# Nanobody variants against a DUF1801 domain-containing protein

A tryptophan on a surface loop was the most distinctive residue of the site studied on this target, a DUF1801 domain-containing protein from Bacillota. The binder was a nanobody (VHH). All structures and binding outcomes here were computed, and none was measured.

Target sequence: MKKNEQNVHTYIQSFPAHVQVKLQKLREIIKQCDPDVEEKIAWGVPTFYDHGYLLQIAAYQTYIGFYTNPEALQHFEKRLAPYKTNHKNTTHLPLDVDIDETLIKDMVTYCVQMNRKKSK

Starting nanobody: DVQLVESGGGLVQPGGSLRLSCAASGRTSSINGMGWFRQAPGKEREFIGAIFVPEGEAYYALSEKGRFTISRDNSKNTLYLQMNSLRPEDTAVYYCAALAWVSWSSSELKTYWGQGTLVTVSS

Predicted starting complex, target first:
């Protein structure tokens, strides 16, 4: 296992089981959407890169912070209406609500596509 | 751009307490989060903890065992680090950092660093 992947694994393992399940699900979706993604711990939290910053996830007491670039949050604004956001880069994914996997997949795919377009 | 100035470092005896401050200025509306790092002589820079704005809940490195508390005064763009029960191994240069957008068109998120403030824990 690569060092960076082990560090993300260690981060996830530091939380209660119900939090681990959700963090691992998000990590798996990100990797499925972008098999070339680089993952590591930056600023103490799992951070994902592909042609630049892609997104971060961070566990808090009652939610997972889902941090994306502002373009993605704006693009998905209507579908994000059920969630608390800061209307810039942060979406709160409550721990007591199942992950909307289709929404997360669409957001990650959008972020990957935008990063790869800008790098060309 | 984003400028960070740390203060409050100095010499303290083992078991003592110290409060560090970090004032942010410039393009502060672009800041996603603020945090503290430290670097002991001959070692790599180490993450201590951070607050992602605007919610203000602090989180800490997994190795941190509850002796340090991070807080923020949003009205003054100031981040604090309260350090208690200090030990000689806490001796390091402490850096304030800000994670901020460079521009939306580049999708670039950059870390801005302060100059650092030295904390020496010695009898």
């Amino acid at each position: 296992m690569k060092k960076n992947e082990q560090n993300v694994h260690t981060y996830i393992q530091s939380f209660p089981a119900h939090v681990q399940v959700k963090l691992q699900k998000l990590r798996e979706i990100i990797k499925q959407c972008d098999p070339d993604v680089e993952e590591k711990i930056a600023w103490g939290v799992p951070t994902f890169y592909d042609h630049g910053y892609l997104l971060q996830i961070a566990a808090y007491q009652t939610y997972i912070g889902f941090y994306t670039n502002p373009e993605a949050l704006q693009h998905f604004e209507k579908r994000l209406a059920p969630y608390k956001t800061n209307h810039k880069n942060t979406t709160h994914l409550p721990l007591d609500v199942d992950i909307d996997e289709t929404l997360i997949k669409d957001m990650v795919t959008y972020c990957v596509q935008m990063n790869r377009k800008k790098s060309k | 751009d984003v400028q960070l100035v740390e203060s409050g470092g100095g010499l303290v005896q083992p078991g003592g307490s110290l409060r560090l401050s970090c004032a942010a200025s410039g393009r502060t509306s672009s800041i996603n989060g603020m945090g503290w790092f430290r670097q002991a002589p001959g070692k790599e820079r180490e993450f201590i903890g951070a607050i992602f704005v605007p919610e203000g809940e602090a989180y800490y490195a997994l190795s941190e065992k509850g002796r340090f508390t991070i807080s923020r005064d949003n009205s003054k763009n100031t981040l604090y680090l309260q350090m208690n029960s200090l030990r000689p191994e806490d001796t390091a240069v402490y850096y304030c950092a800000a994670l901020a957008w460079v521009s939306w068109s580049s999708s670039e998120l950059k870390t801005y660093w302060g100059q650092g403030t030295l904390v020496t824990v010695s009898s």

Numbering runs sequentially along each chain and follows no antibody scheme. At the start, target Trp43 lay among the nanobody's Phe37, Phe47, Ala50, Ala97, Leu99 and Thr111. CDR2 reached target Tyr60 and Tyr67, CDR3 covered target Tyr53, and CDR1 met target Asn89. Each candidate was made from, and compared with, the working design, meaning the best sequence up to that point.

## 1. E57W and S107Y

Glu57 in CDR2 had rested against target Tyr60, while Ser107 in CDR3 grazed target Tyr53, Asn115 and Lys118. With both made aromatic, the candidate was predicted to bind far worse. It could not be placed reliably on the target. The added bulk may have been responsible, but neither substitution was tested alone.

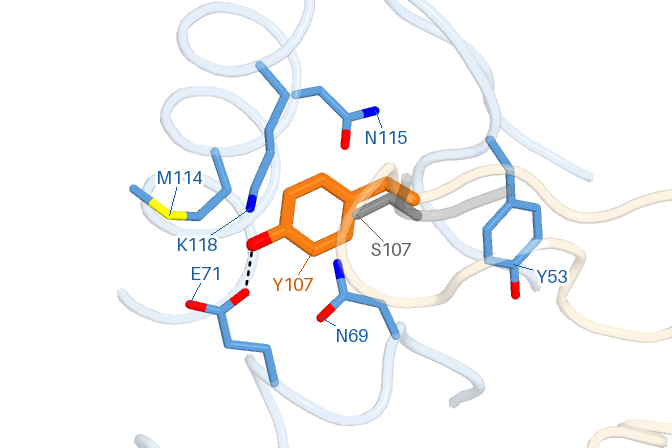
S107Y near target Tyr53, Asn115 and Lys118, with the old side chain in gray, the new one in orange and target residues in blue. In every panel, a dashed line is a polar contact in that particular model; only those that persist from model to model count as bonds in the text.

## 2. E57D and L109P

This pair shortened Glu57, beside target Tyr60, and replaced CDR3's Leu109, which leaned on target Tyr53. Predicted binding was about the same, and the working design was retained. Both new residues kept those partners. CDR2 gained contacts with target Trp43, Val45 and Thr90, perhaps offsetting a lost hydrogen bond from nanobody Thr111 to target Trp43.

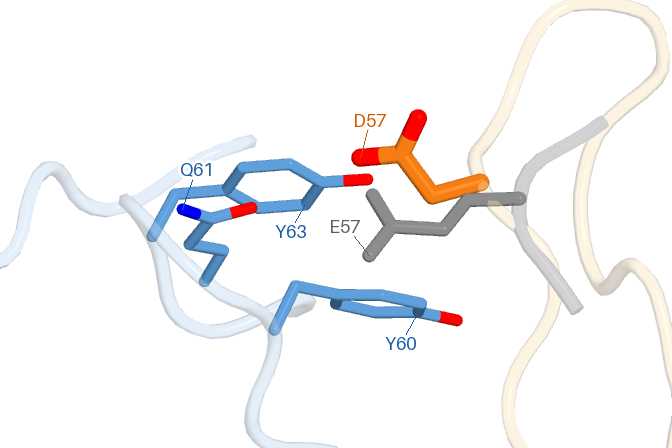
E57D with target Tyr60, Gln61 and Tyr63.

## 3. G33P

Gly33 in CDR1, only just in contact with target Trp43, became proline. The result was predicted to bind far more weakly. Proline did lie against the tryptophan, but nanobody Tyr59 and Thr111 lost their hydrogen bonds to that residue, and Tyr59 also left target Tyr60. In this sequence, accommodating the rigid ring may have disturbed the surrounding contacts.

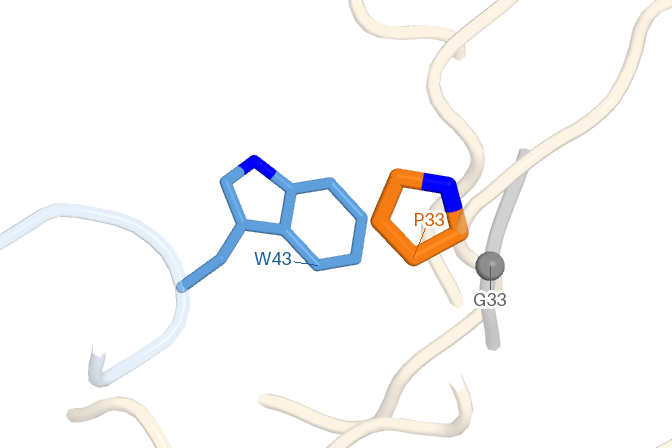
G33P beside target Trp43.

## 4. E57L

Leucine replaced nanobody Glu57, the neighbour of target Tyr60, and the candidate was predicted to bind worse. Leu57 only brushed target Tyr60 and Tyr63. Since aspartate had been tolerated in candidate 2, this spot probably suited an acidic group, which can pair with a tyrosine hydroxyl, better than a branched hydrocarbon.

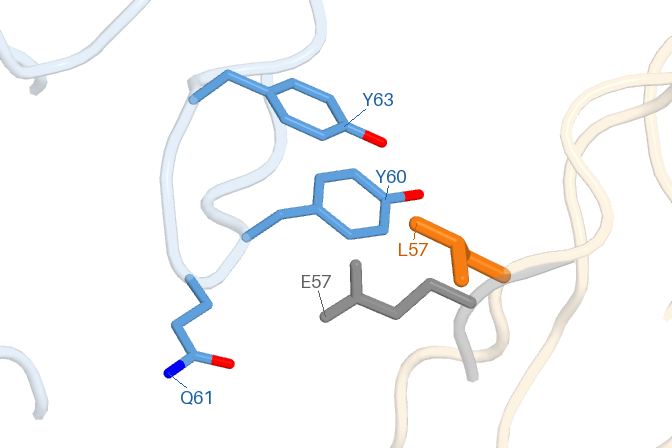
E57L with target Tyr60, Gln61 and Tyr63.

## 5. A50W and A98S

Ala50 in CDR2 had sat against target Trp43, which Ala98 in CDR3 touched only lightly. Much weaker binding was predicted after both were replaced. Trp50 still met the target tryptophan, but Ser98 had no lasting contact, nanobody Ala97 lost its packing there and Thr111 its hydrogen bond. A second indole plausibly crowded the pocket, although the serine may have contributed.

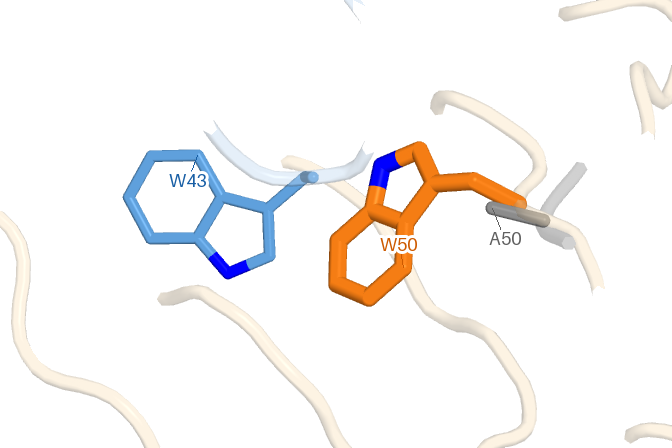
A50W next to target Trp43.

## 6. G35L

Gly35 in CDR1, at the fringe of contact with target Trp43, was exchanged for leucine. This candidate was predicted to bind far worse, and no dependable model of its complex emerged. Glycine has no side chain, so it may have left room that the target's indole ring needed.

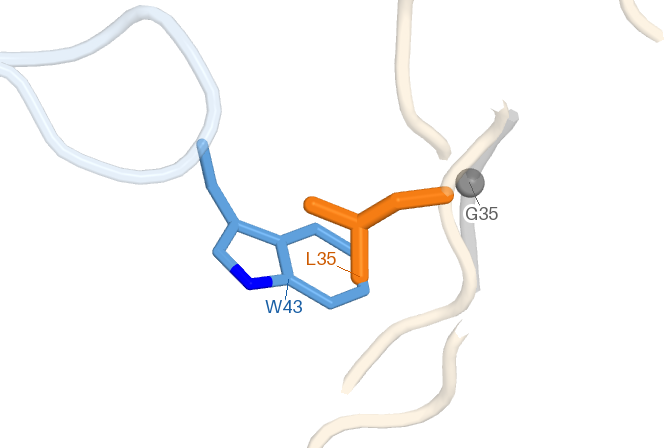
G35L near target Trp43, with the variant laid onto the earlier design's pose.

## 7. E57V and T111V

Valine replaced both Glu57, next to target Tyr60, and CDR3's Thr111, which touched and hydrogen-bonded to target Trp43. Predicted binding fell sharply, and the binding arrangement was too uncertain to interpret. Valine resembles threonine in shape but lacks its hydroxyl, so each substitution removed a polar group. Either loss could have mattered.

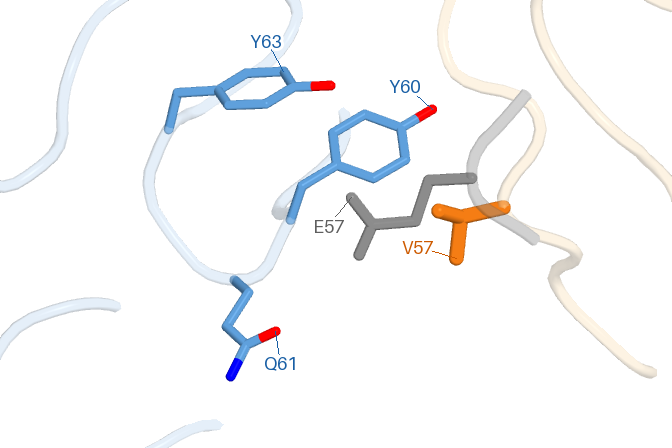
E57V with target Tyr60, Gln61 and Tyr63.

## 8. Y59R

Tyr59 in CDR2 had hydrogen-bonded to the backbone of target Trp43 and lain against target Val45 and Tyr60. With arginine there, the nanobody was predicted to bind more weakly. Arg59 stayed on Val45 and bonded to Tyr60, but the backbone bond disappeared and nanobody Thr111 lost hold of Trp43. New contacts elsewhere apparently did not compensate.

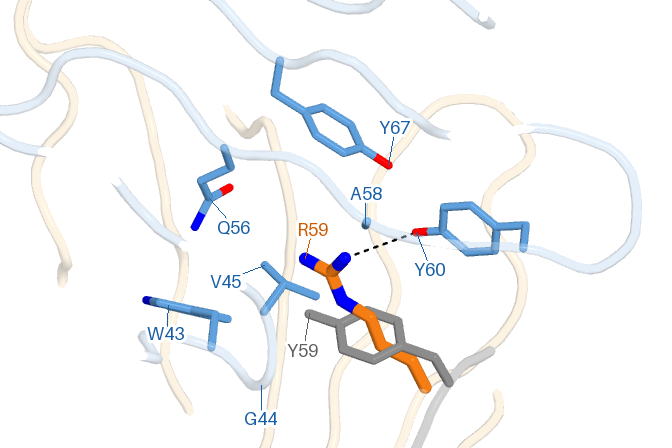
Y59R among target Trp43, Gly44, Val45 and Tyr60.

## 9. L109Y

Nanobody Leu109, which rested on target Tyr53, was changed to tyrosine. Worse binding was predicted. The new ring still met Tyr53, but nearby Thr111 in CDR3 no longer nestled against target Trp43. Proline had been tolerated here in candidate 2, suggesting that the larger side chain displaced part of the loop.

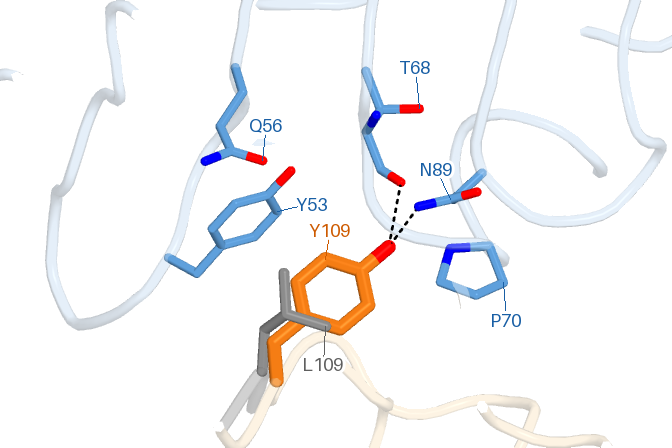
L109Y near target Tyr53, Pro70 and Asn89.

## 10. Y59V

This substitution removed the ring of nanobody Tyr59, which touched target Val45 and Tyr60 and bonded to the Trp43 backbone. The candidate was predicted to bind worse. Valine preserved the nonpolar contacts, but both it and nanobody Thr111 lacked hydrogen bonds to Trp43. Together with the arginine result, this suggested that tyrosine's reach and hydroxyl were useful.

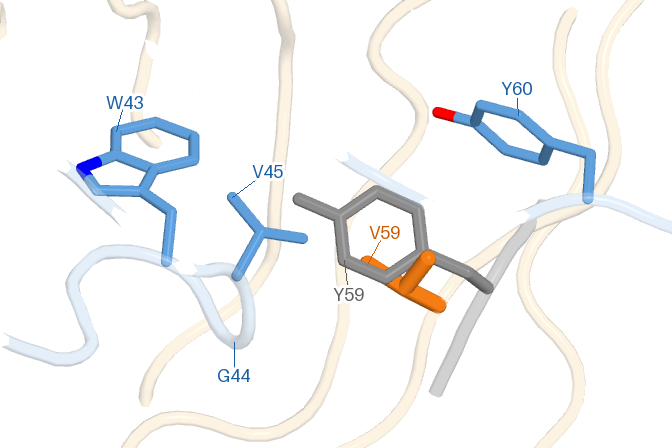
Y59V with target Trp43, Gly44, Val45 and Tyr60.

## 11. G56D and S105Q

Gly56 in CDR2 had no regular partner, while Ser105 in CDR3 bonded through its backbone to target Lys118. The double substitution was predicted to bind better and became the working design. Neither new residue held a consistent contact. However, nanobody Pro54 reached target Thr90, and nanobody Glu55 met target Tyr60 and hydrogen-bonded to Tyr63. The benefit may have come indirectly from a repositioned CDR2, though it could not be assigned to either substitution.

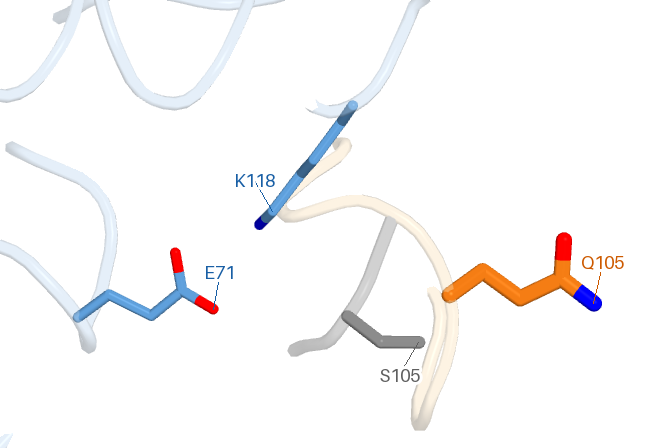
S105Q near target Glu71 and Lys118.

## 12. S107N

In the new working design, Ser107 skimmed target Tyr53, Asn69 and Lys118. Asparagine left predicted binding essentially unchanged and was not carried forward. It settled against Asn69 and hydrogen-bonded to target Asn115. Exposed polar groups give up bonds to water when they pair, which may explain the lack of benefit.

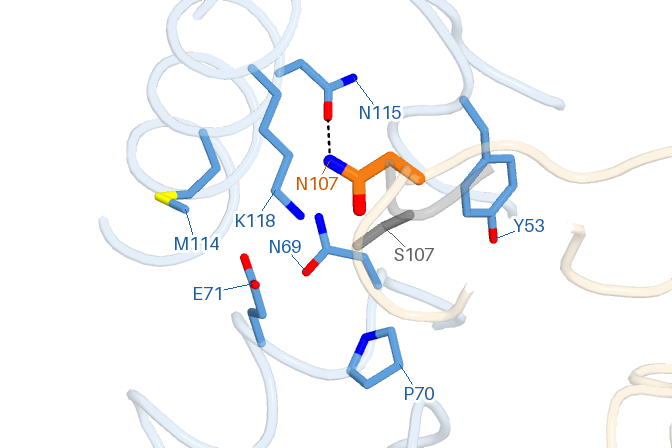
S107N with target Tyr53, Asn69, Asn115 and Lys118.

## 13. N32Y and E108M

Asn32 in CDR1 had hydrogen-bonded to target Asn89, whereas Glu108 in CDR3 made no persistent contact. Replacing both gave a candidate predicted to bind far more weakly. Tyr32 touched Asn89 and bonded to target Tyr53, while Met108 found no partner. Nanobody Pro54, Glu55 and Thr111 lost packing against target Thr90, Tyr60 and Trp43, respectively. The larger ring may have shifted the interface, but removing the charge at position 108 could also have mattered.

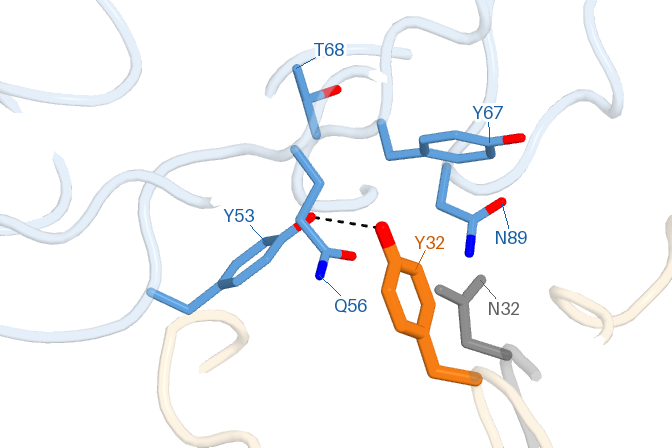
N32Y near target Tyr53, Tyr67 and Asn89.

## 14. T111D

Aspartate took the place of nanobody Thr111, which both lay against target Trp43 and hydrogen-bonded to it. The prediction was for weaker binding. Asp111 kept a hydrogen bond but lost the packing, and nanobody Tyr59 drew away from target Gly44. A charged group probably suited the edge of this hydrophobic pocket less well than threonine, with its methyl group.

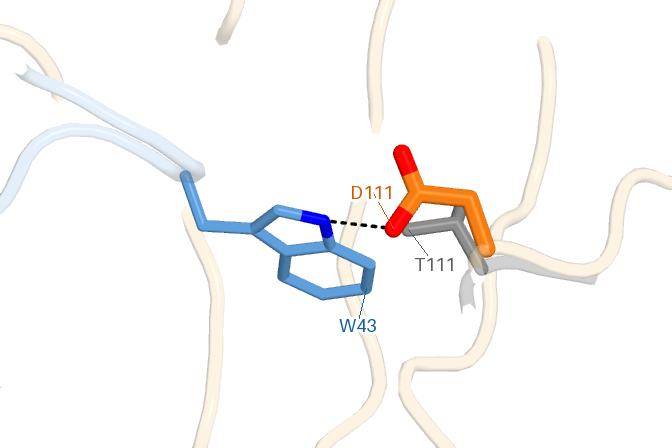
T111D beside target Trp43.

## 15. G33P

Nanobody Gly33 still made only glancing contact with target Trp43, and proline was now introduced alongside Asp56 and Gln105. This candidate was predicted to bind more tightly and became the working design. Pro33 pressed against Trp43, nanobody Asn32 added contacts with target Asn89 and Thr90, and nanobody Phe52 met target Gln56.

The same substitution had fared far worse in candidate 3, so its effect depended on the surrounding sequence. The hydrogen bonds from nanobody Tyr59 and Thr111 to Trp43 were lost both times, and the contacts explained the reversal only partly.

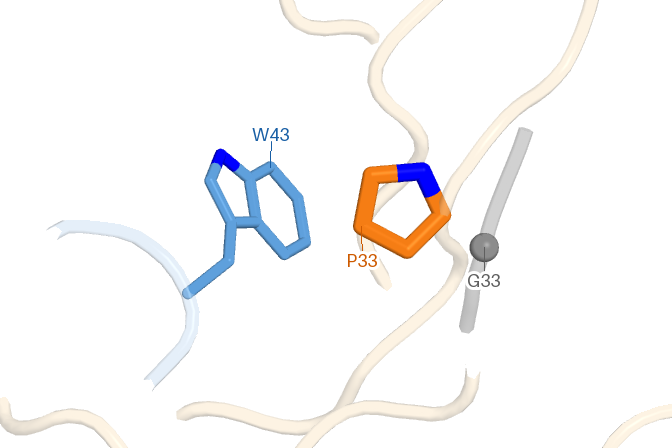
G33P with target Trp43.

## 16. P33I

Nanobody Pro33, lying against target Trp43, was changed to isoleucine. Predicted to bind better, this candidate took over as the working design. Ile33 maintained the tryptophan contact, and the backbones of nanobody Ile31 and Val53 gained hydrogen bonds to target Lys88 and Asn89, respectively, although Asn32 gave up its recent gains. Isoleucine may have supplied a hydrophobic surface without proline's constraint on the backbone.

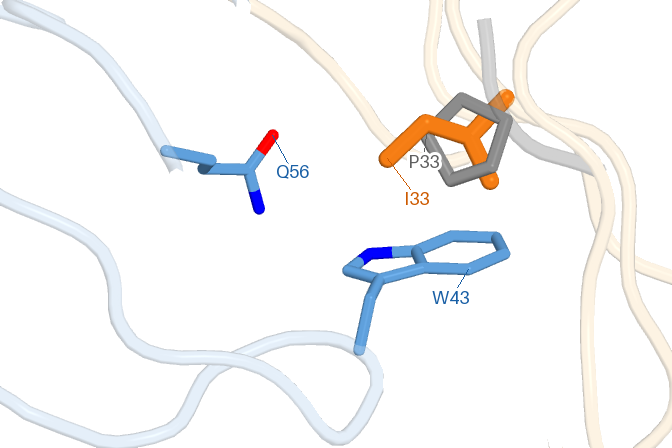
P33I near target Trp43 and Gln56.

## 17. Y59R

In this working design, Tyr59 again bonded to the backbone of target Trp43 and touched target Val45 and Tyr60. The arginine variant was predicted to bind worse. Arg59 kept the latter contacts and bonded to the backbone of target Ala59 instead. Nanobody Ala50 parted from Trp43, and the backbone bonds of Ile31 and Val53 vanished. As in candidate 8, a different hydrogen bond seemed a poor substitute for tyrosine's.

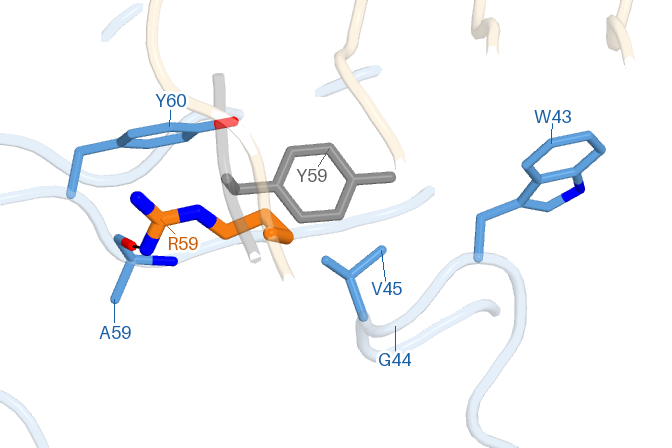
Y59R among target Trp43, Val45, Ala59 and Tyr60.

## 18. A58T

Ala58 in CDR2, which scarcely reached target Tyr60, became threonine. The candidate was predicted to bind more weakly and was not kept. Thr58 made the same marginal contact and nothing changed elsewhere, so the contacts offered no explanation.

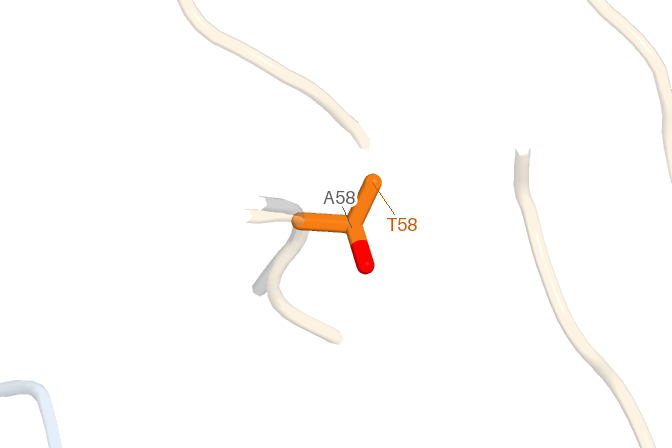
A58T, with no target residue close enough to be drawn.

## The final design

Candidate 16 ranked best overall and was predicted to bind far better than the starting nanobody. It differed from the start by G33I, G56D and S105Q.

Final sequence: DVQLVESGGGLVQPGGSLRLSCAASGRTSSINIMGWFRQAPGKEREFIGAIFVPEDEAYYALSEKGRFTISRDNSKNTLYLQMNSLRPEDTAVYYCAALAWVSWQSSELKTYWGQGTLVTVSS

Its interface was modelled with confidence. In that model, nanobody Glu55 hydrogen-bonded to target Asn86 and His92, and Gln105 showed the backbone bond to target Lys118 that serine had originally made.

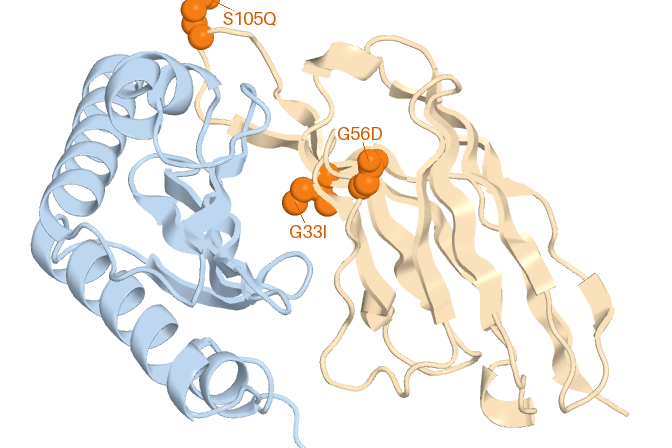
The whole final complex, with the target in pale blue, the binder in pale orange and side chains that differ from the start as orange spheres.

## What this target wants from a binder

The predictions favored a close hydrophobic pocket around target Trp43, built from nanobody Ile33, Phe37, Phe47, Ala50, Ala97 and Leu99. Isoleucine was the best residue tried at position 33, while small residues appeared preferable at 35 and, less certainly, at 50.

Beside the pocket, they favored tyrosine at nanobody position 59, bridging the Trp43 backbone and target Val45 and Tyr60, and an acidic residue at 57 near target Tyr60 and Tyr63. Nanobody Phe52 provided an aromatic face for target Gln56 and Tyr67, while Trp101 and a compact nonpolar residue at 109 covered target Tyr53. Nanobody Asn32, Glu55 and the CDR1 and CDR2 backbones supplied hydrogen bonds to the target stretch from Asn86 to His92. Asp56 and Gln105 were supported only as a pair.

The predictions disfavored added bulk at nanobody positions 35 and 109, hydrophobic residues at 57, threonine at 58, arginine or valine at 59, and aspartate at 111. Extra contacts alone did not ensure tighter predicted binding, and proline at 33 showed that a substitution had to be judged in the sequence that carried it.